The surface this nanobody covers on its target, an EthD domain-containing protein, consists of a strand with backbone groups free for hydrogen bonding, the helices beside it and a short connecting loop. Hydrophobic side chains lie between helix and strand, bordered by polar and charged ones.

Target sequence: MHDLYVLYNQPQDRESFDRHYTSKHIPLVRQLPLLQDFTWGKVAADAPDAHYLVARLTYASKADADNSLASVAGRASVQDLENFAQAGATVLNVPRERQE

Starting nanobody: QVQLVESGGALVQPGGSLRLSCAASGFTFSGFSMRWYRQAPGKEREWVAAIRAGTGITTYEDSVKGRFTISRDDARNTVYLQMNSLKPEDTAVYYCAAIGFLGDPSGGRATFREHWGQGTQVTVSS

The two are predicted to dock like this:
Amino acid sequence: MHDLYVLYNQPQDRESFDRHYTSKHIPLVRQLPLLQDFTWGKVAADAPDAHYLVARLTYASKADADNSLASVAGRASVQDLENFAQAGATVLNVPRERQE
Amino acid sequence: QVQLVESGGALVQPGGSLRLSCAASGFTFSGFSMRWYRQAPGKEREWVAAIRAGTGITTYEDSVKGRFTISRDDARNTVYLQMNSLKPEDTAVYYCAAIGFLGDPSGGRATFREHWGQGTQVTVSS
Repeated sequence: MHDLYVLYNQPQDRESFDRHYTSKHIPLVRQLPLLQDFTWGKVAADAPDAHYLVARLTYASKADADNSLASVAGRASVQDLENFAQAGATVLNVPRERQE
Repeated sequence: QVQLVESGGALVQPGGSLRLSCAASGFTFSGFSMRWYRQAPGKEREWVAAIRAGTGITTYEDSVKGRFTISRDDARNTVYLQMNSLKPEDTAVYYCAAIGFLGDPSGGRATFREHWGQGTQVTVSS
């Protein structure tokens, strides 16, 4: 299993971010090939430098994640970030470990 | 280190023209969408024009359409703003911005954000 984590910084306009994320970005992400699972949530934080929202995209392998990002749908999802994630986002590639 | 350096700001008469330049370094320029913003005294910074990475699609704020042209030269790591038919209301500090990934999203870590230059002053006055 291989996860892509997307950690979004606090947006300047939270309402605009939420509206675009829900109505535009999530539908683009759901078109990604090879995607096994997609979950997200707002960070429950009171620190001024906390992330705003964290998304997790799950793939069977790193190769699948790479192929997904390189697809037409993958490029469209990445390009859409400039429409709502101007305050910043970090993408982490995480080979998943499990207990036992 | 990301750097954006604007130049070409000057004092011009109404109806005049200026070409602003923004020299970029510290990132893969061709992968970044480039934008111009402006901030007039006592006002919030506002978007003016954008040119998308890859496709080169341009967009403009309504008040500058037909007067301003954004362009990019990926070989010289430079974005331009050609400003024609300048009006007193175009007086502002003009900022270059770049938006995209530092690092490859398929690598271990990549950071997406908008980066800003220091600005160049444009004054349109008789």

Numbering runs sequentially along each chain and follows no antibody scheme. All structures and binding outcomes here are computed, and none is measured.

At the start, CDR3 makes most of the contacts. Binder G108, A110 and F112 pair backbone to backbone with target N93, V91 and A89, while binder R109 lies across target T90 and L92. The binder's F101 ring rests on target V78, L81 and V91, and its F112 ring on target L81, E82, A85 and A89. From CDR1 and CDR2, S33, R35 and R52 converge on the target's acidic E82. Each mutant is built on the best design so far, which I call the template.

The first mutant, bearing I to L at position 99 and T to V at position 111, is predicted to outperform the starting template. Both sites are in CDR3. The leucine stays against target E82 but leaves Q86, and the valine only brushes target A89 and T90, as the threonine did. Elsewhere, binder R35 and E114 lose hydrogen bonds to the target backbone, so the contacts do not explain the gain. Both replacements carry forward.

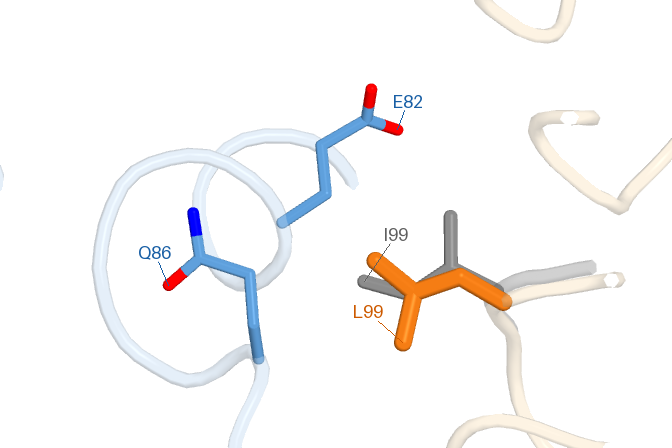
I to L at position 99 near target E82 and Q86, with the old side chain gray, the new one orange and target residues blue. Here and below, any dashes link polar atoms that lie close in one sampled model; some don't hold up in repeat predictions, and the text doesn't count them.

Combining L to Y at position 99 with R to Y at position 109 is predicted to be highly detrimental to binding. In the template, the leucine meets target E82 and the arginine covers target T90 and L92. The mutant cannot be placed reliably, so its contacts are unknown. Crowding by a rigid ring is a possible cause. The template stands.

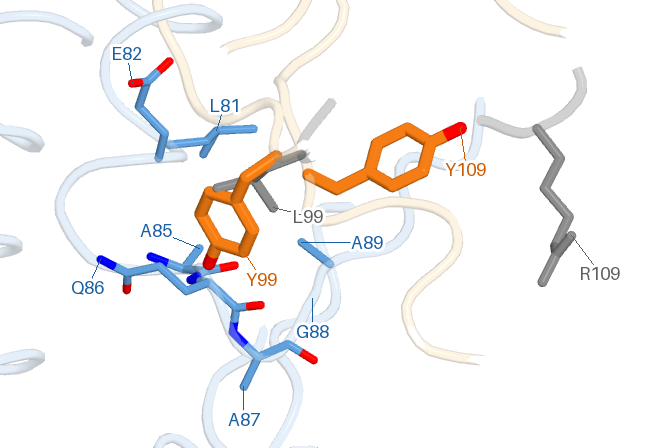
L to Y at position 99 and R to Y at position 109, overlaid on the template's pose, with target E82, Q86 and their neighbors.

Carrying A to S at position 53 and I to D at position 57, the binder forms a modelled interaction that about matches the template's. Neither CDR2 site had a persistent contact before. S53 now makes a backbone hydrogen bond to target Q79, while D57 stays unengaged. Binder S33 loses its hydrogen bond to target E82, perhaps cancelling the gain, and the pair is not kept.

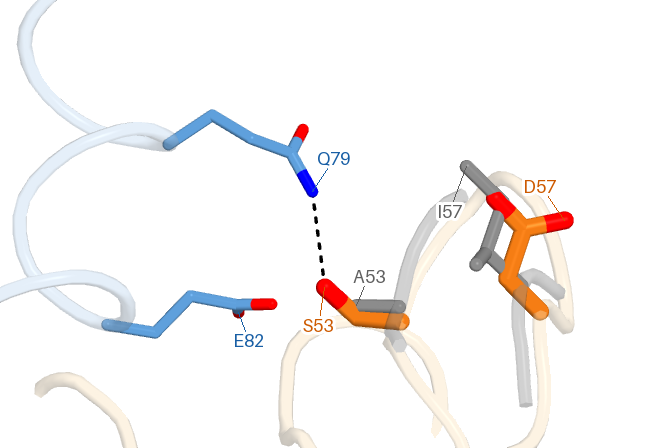
A to S at position 53 and I to D at position 57, with target Q79 and E82.

On this prediction, S to G at position 33, F to Y at position 101 and R to K at position 109 would together make binding much weaker. No dependable pose emerges. Glycine removes the hydroxyl that bonded to target E82, tyrosine brings one to the greasy patch of target V78, L81 and V91, and lysine offers less flat surface to target T90 and L92. Any of these could be costly, and none is kept.

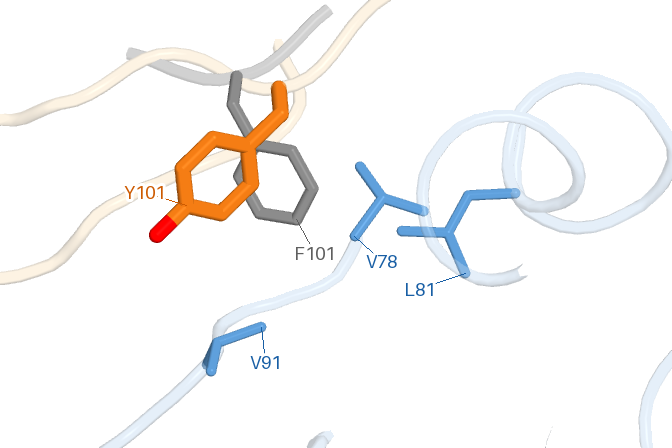
F to Y at position 101, overlaid on the template's pose, with target V78, L81 and V91.

Binding after A to S at position 53, P to I at position 105 and E to M at position 114 is predicted to be stronger. In CDR3, I105 keeps the proline's backbone bond to target N93 and adds packing against target L69 and V78, natural partners for an aliphatic side chain. S53 again bonds to target Q79, and M114 grazes target Q86 where the glutamate had no lasting contact. The hydrophobic gain is a plausible cause, though it is not isolated. All three enter the template.

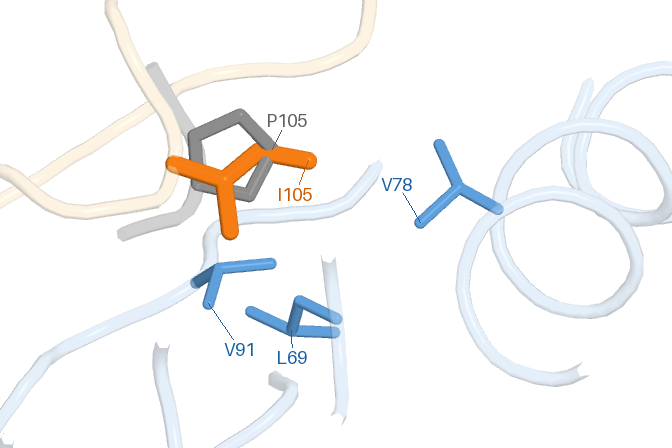
P to I at position 105, with target L69, V78 and V91.

Applied to this template, L to I at position 99 with A to F at position 110 disfavors binding in the model. The isoleucine contacts target E82 and Q86, as the leucine now does. F110 retains the backbone pairing with target V91 and adds packing there, but binder S53 loses its bond to target Q79 and binder R52 its packing on target E82. The extra bulk may shift the binder at CDR2's expense. Neither replacement stays.

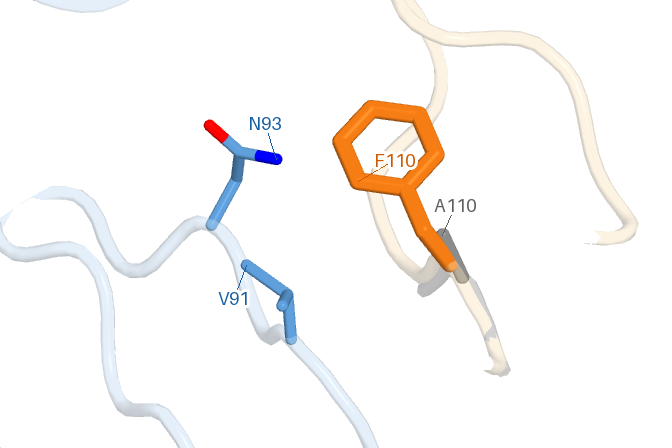
A to F at position 110, with target V91 and N93.

The binder bearing S to D at position 33 and G to A at position 108 is predicted to underperform the template. A108 preserves the glycine's backbone pairing with target N93. In CDR1, D33 lies against target E82 as the serine did, but now two carboxylates sit close together. Repulsion is a reasonable inference, although losing glycine's flexibility may also matter. The pair is dropped.

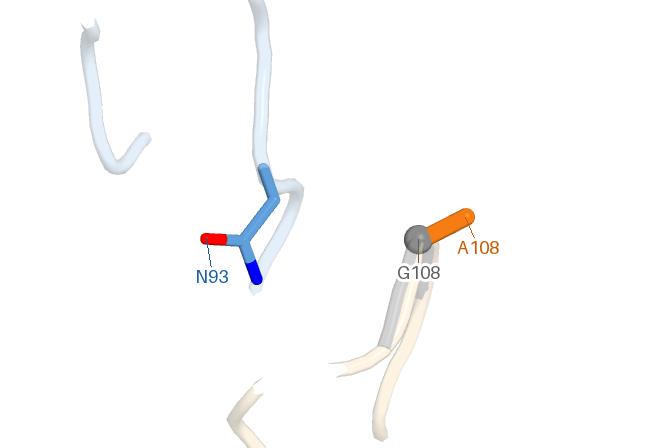
G to A at position 108, with target N93.

Together, R to D at position 35, S to M at position 106 and G to Y at position 108 are expected to be detrimental to binding. M106 keeps the backbone bond to target K62 and gains packing on D66, L69 and A70, while Y108 still pairs with target N93. D35, however, gives up the arginine's light contact with target E82 and Q86. Charge reversal near an acid, or the loss of glycine, may outweigh the new packing. The template is unchanged.

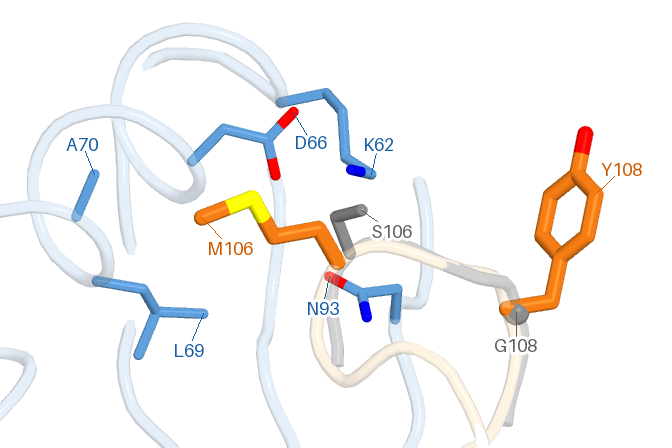
S to M at position 106 and G to Y at position 108, with target K62, D66, L69, A70 and N93.

With G to R at position 31 and R to A at position 109, the predicted interaction is about as strong as the template's. Position 31, in CDR1, has no lasting contact either way. A109 gives up the arginine's packing on target T90 and L92 and only skims V91 and L92, while binder I105 picks up target V91. The arginine's packing thus seems dispensable in this combination. Neither replacement is adopted.

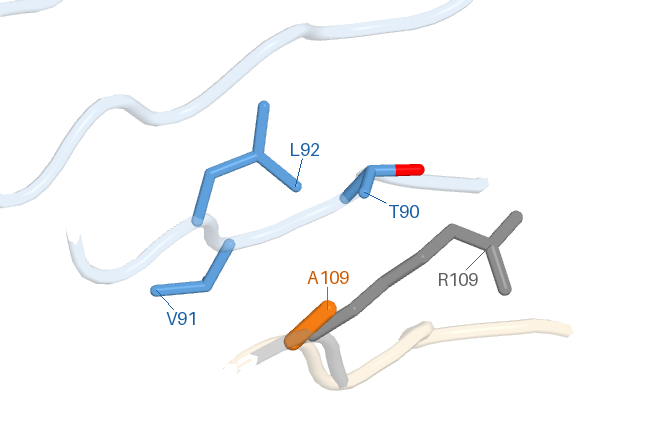
R to A at position 109, with target T90, V91 and L92.

By the model's account, T to G at position 55 and G to E at position 107 would make binding stronger. G55 loses the threonine's faint touch on target Q79, and E107 simply keeps the backbone bond to target N93. The new contacts are at binder S53, which adds hydrogen bonds to target Q79 and E82 as binder R52 loses its salt bridge to the latter. Glycine may let CDR2 settle against the helix, though the two replacements are not tested apart. Both join the template.

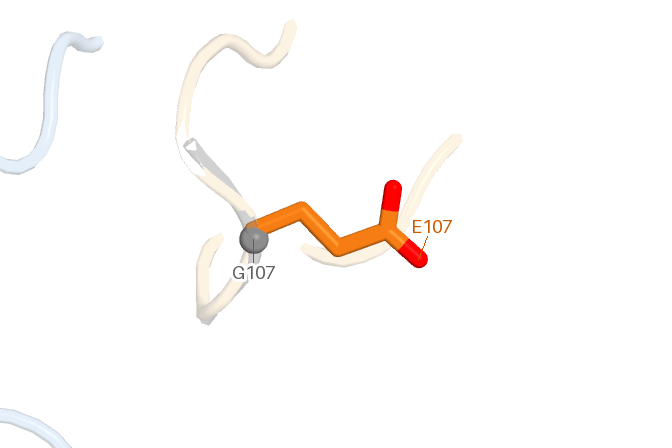
G to E at position 107, with no target residue near enough to draw.

Predicted binding after R to Y at position 52 and R to I at position 113 is much weaker. Y52 trades the arginine's hydrogen bond to target Q79 for one to N83, and lies against Q79 and E82. I113 loses a marginal contact with target G88. Binder S53 sheds both bonds to target Q79 and its backbone bond to E82, which suggests that the neighboring ring disturbs CDR2. The template stays.

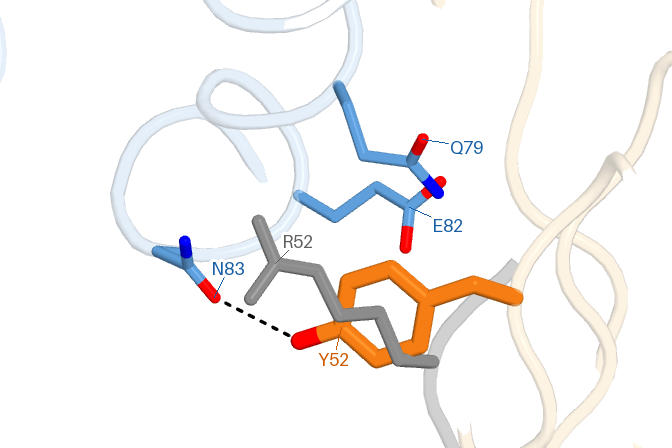
R to Y at position 52, with target Q79, E82 and N83.

Introducing R to N at position 52, G to Y at position 108 and F to W at position 112 is computed to disfavor binding. W112 keeps the phenylalanine's contacts, reaches target G88 and hydrogen bonds to the backbone of target A85, while Y108 still pairs with target N93. The shorter N52 lets go of target Q79, and binder S53 loses its backbone bond there. The CDR2 losses may dominate, but blame cannot be assigned. All three are dropped.

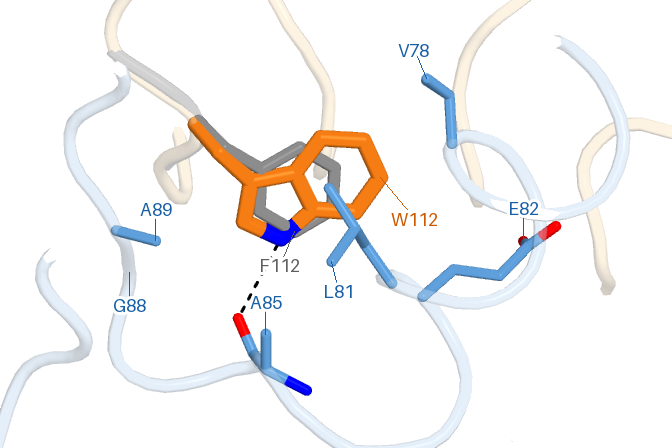
F to W at position 112, with target L81, E82, A85, G88 and A89.

A mutant bearing R to Y at position 35 and F to R at position 112 falls far short of the template in predicted binding. It has no trustworthy pose. The original R35 only brushed target E82 and Q86, whereas F112 was seated among target L81, E82, A85 and A89. Putting a charge into that largely nonpolar site is my main suspect, despite the nearby acid. Neither replacement is kept.

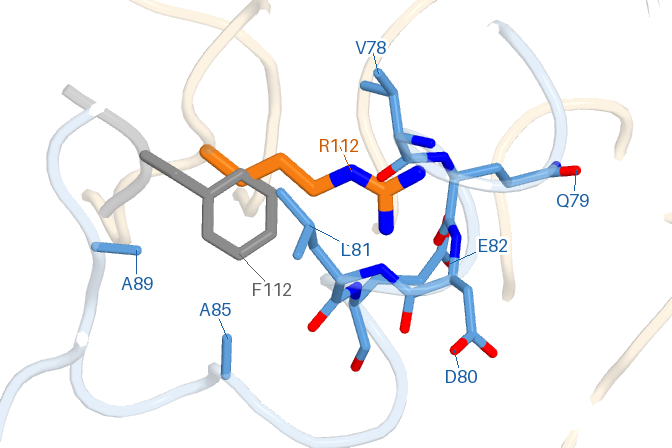
F to R at position 112, overlaid on the template's pose, with target L81, E82, A85, A89 and their neighbors.

Pairing S to Y at position 33 with G to Q at position 108 is expected to be very detrimental to binding. Locally little changes: Y33 still rests on target E82, and Q108 pairs with target N93. Binder S53, though, loses its backbone bonds to target Q79 and E82, while binder R52 regains its salt bridge. The large ring may displace CDR2, or glutamine may strain CDR3. The template holds.

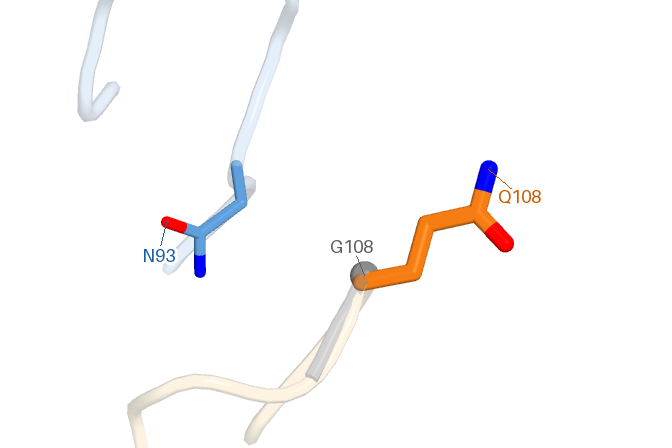
G to Q at position 108, with target N93.

Carrying S to V at position 53 and R to Y at position 109, the binder forms a weaker modelled interaction than the template. Y109 covers target T90 and L92 much as the arginine did, though binder E107 loses its bond to target N93. Valine has no hydroxyl, and all the serine's hydrogen bonds to target Q79 and E82 disappear. The returning salt bridge from binder R52 apparently cannot compensate, and the pair is discarded.

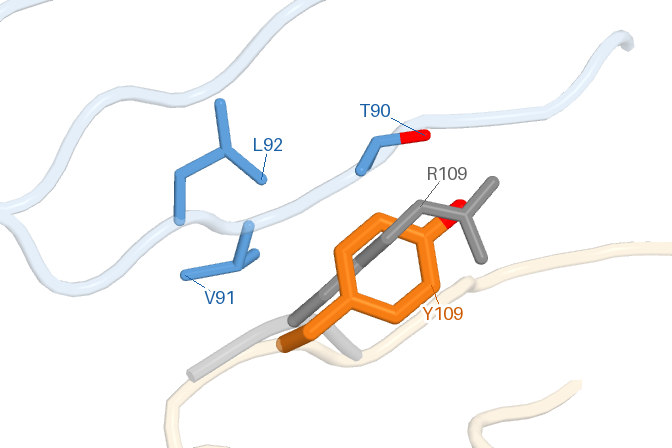
R to Y at position 109, with target T90, V91 and L92.

As modelled, R to K at position 35 and R to N at position 109 would make binding far weaker. K35 still grazes target Q86 but no longer E82. N109 leaves target T90, stays on L92 and bonds to the N93 backbone. Binder S53 and E107 lose their backbone bonds to the target, so the disturbance seems to reach both helix and strand. Neither replacement carries forward.

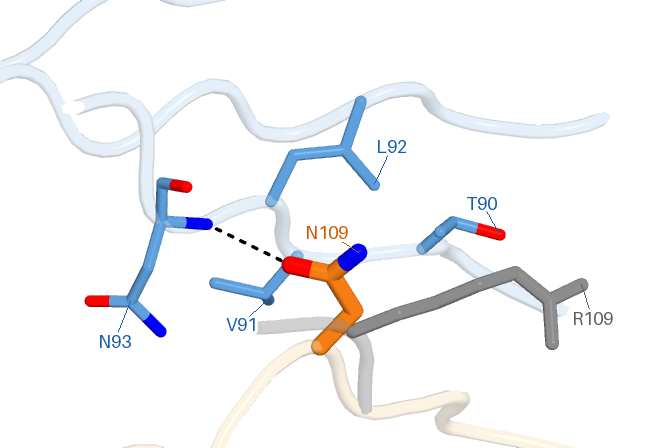
R to N at position 109, with target T90, V91, L92 and N93.

Binding after E to K at position 107 and G to L at position 108 is computed to be weaker. Both residues keep their backbone bonds to target N93, and binder R52 recovers its salt bridge, so the contacts offer no clear explanation. Charge reversal or reduced loop flexibility could be responsible. The template remains.

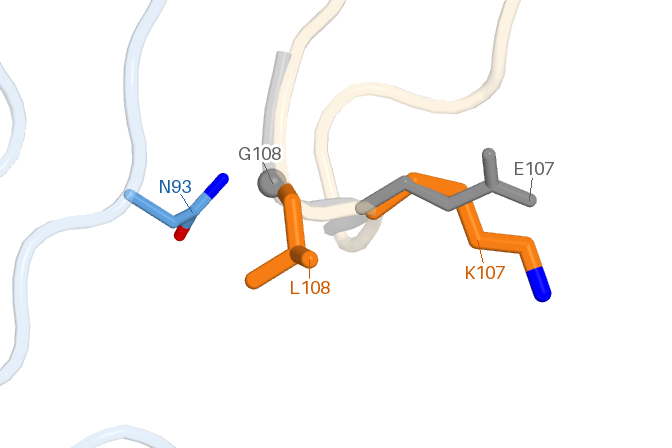
E to K at position 107 and G to L at position 108, with target N93.

Applied to the template, I to P at position 105 with F to L at position 112 is predicted to disfavor binding. The backbone bonds survive at both sites. Proline, however, forfeits the packing on target L69 and V78, and leucine holds target L81, A85 and A89 without reaching E82. Covering less surface probably accounts for the decline, and the pair is set aside.

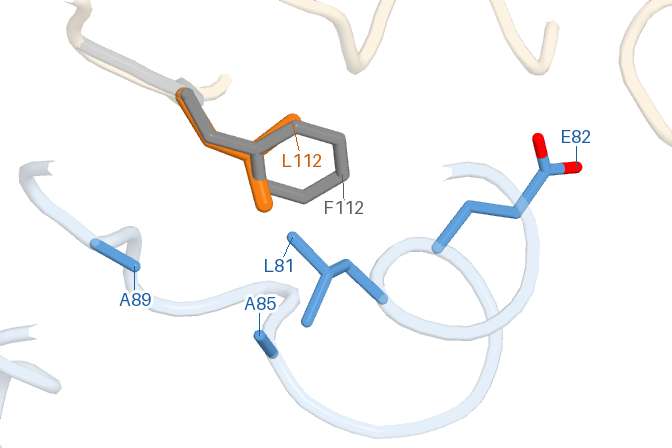
F to L at position 112, with target L81, E82, A85 and A89.

The binder bearing L to I at position 99, S to I at position 106 and F to I at position 112 is predicted to underperform the template by a wide margin. I99 keeps the leucine's partners and I106 adds contact with target D66, but I112 loses target A85. Binder S33 also leaves target E82, and binder S53 loses its bonds to target Q79. A beta-branched side chain may substitute poorly for the flat ring, though this is not isolated. None is retained.

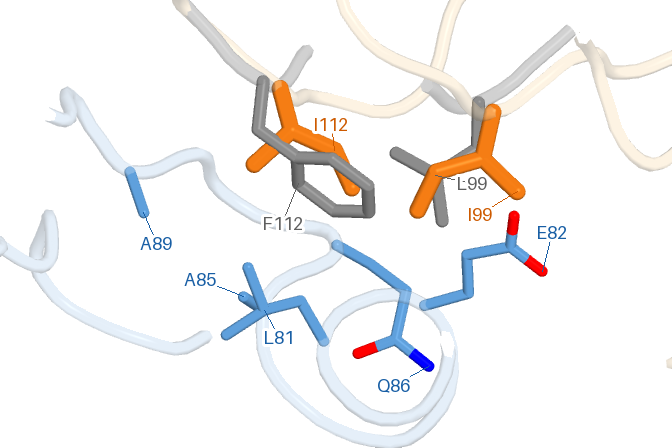
F to I at position 112 and L to I at position 99, with target L81, E82, A85, Q86 and A89.

The best design overall is therefore the tenth mutant, which differs from the start by S53, G55, L99, I105, E107, V111 and M114. It is predicted to bind far better than the starting nanobody, and its interface is modelled with confidence.

Final sequence: QVQLVESGGALVQPGGSLRLSCAASGFTFSGFSMRWYRQAPGKEREWVAAIRSGGGITTYEDSVKGRFTISRDDARNTVYLQMNSLKPEDTAVYYCAALGFLGDISEGRAVFRMHWGQGTQVTVSS

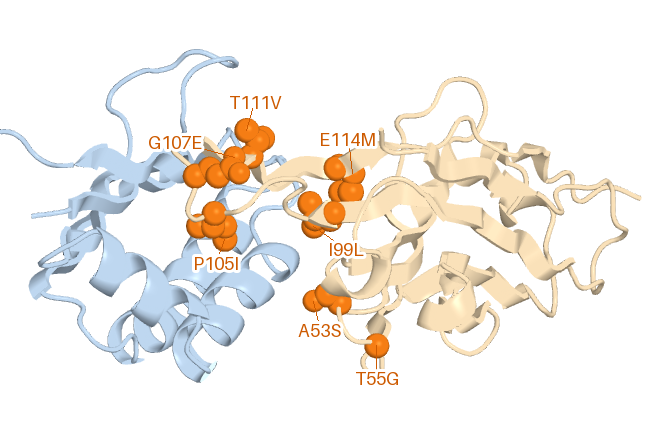
The whole final complex, with the target pale blue, the binder pale orange and side chains that differ from the start as orange spheres.

For this target, the predictions favor a CDR3 that pairs its backbone with target A89, V91 and N93 and covers the adjoining hydrophobic surface. That means phenylalanine at binder positions 101 and 112, leucine at 99, a small residue at 110, and isoleucine at 105 to reach target L69 and V78. Glycine is the safest choice at binder position 108, since every mutant replacing it fares worse, although always with other changes present. Against target Q79 and E82, the predictions favor hydrogen bonds from binder R52 and S53, with a small uncharged residue at 33 and arginine retained at 35.

They argue against acids on the binder near target E82, bulky rings at binder positions 33, 52 and 99, and charged or aliphatic substitutes for binder F112. Extra packing or a recovered salt bridge does not by itself signal better predicted binding, particularly when CDR2 loses hydrogen bonds to the target helix.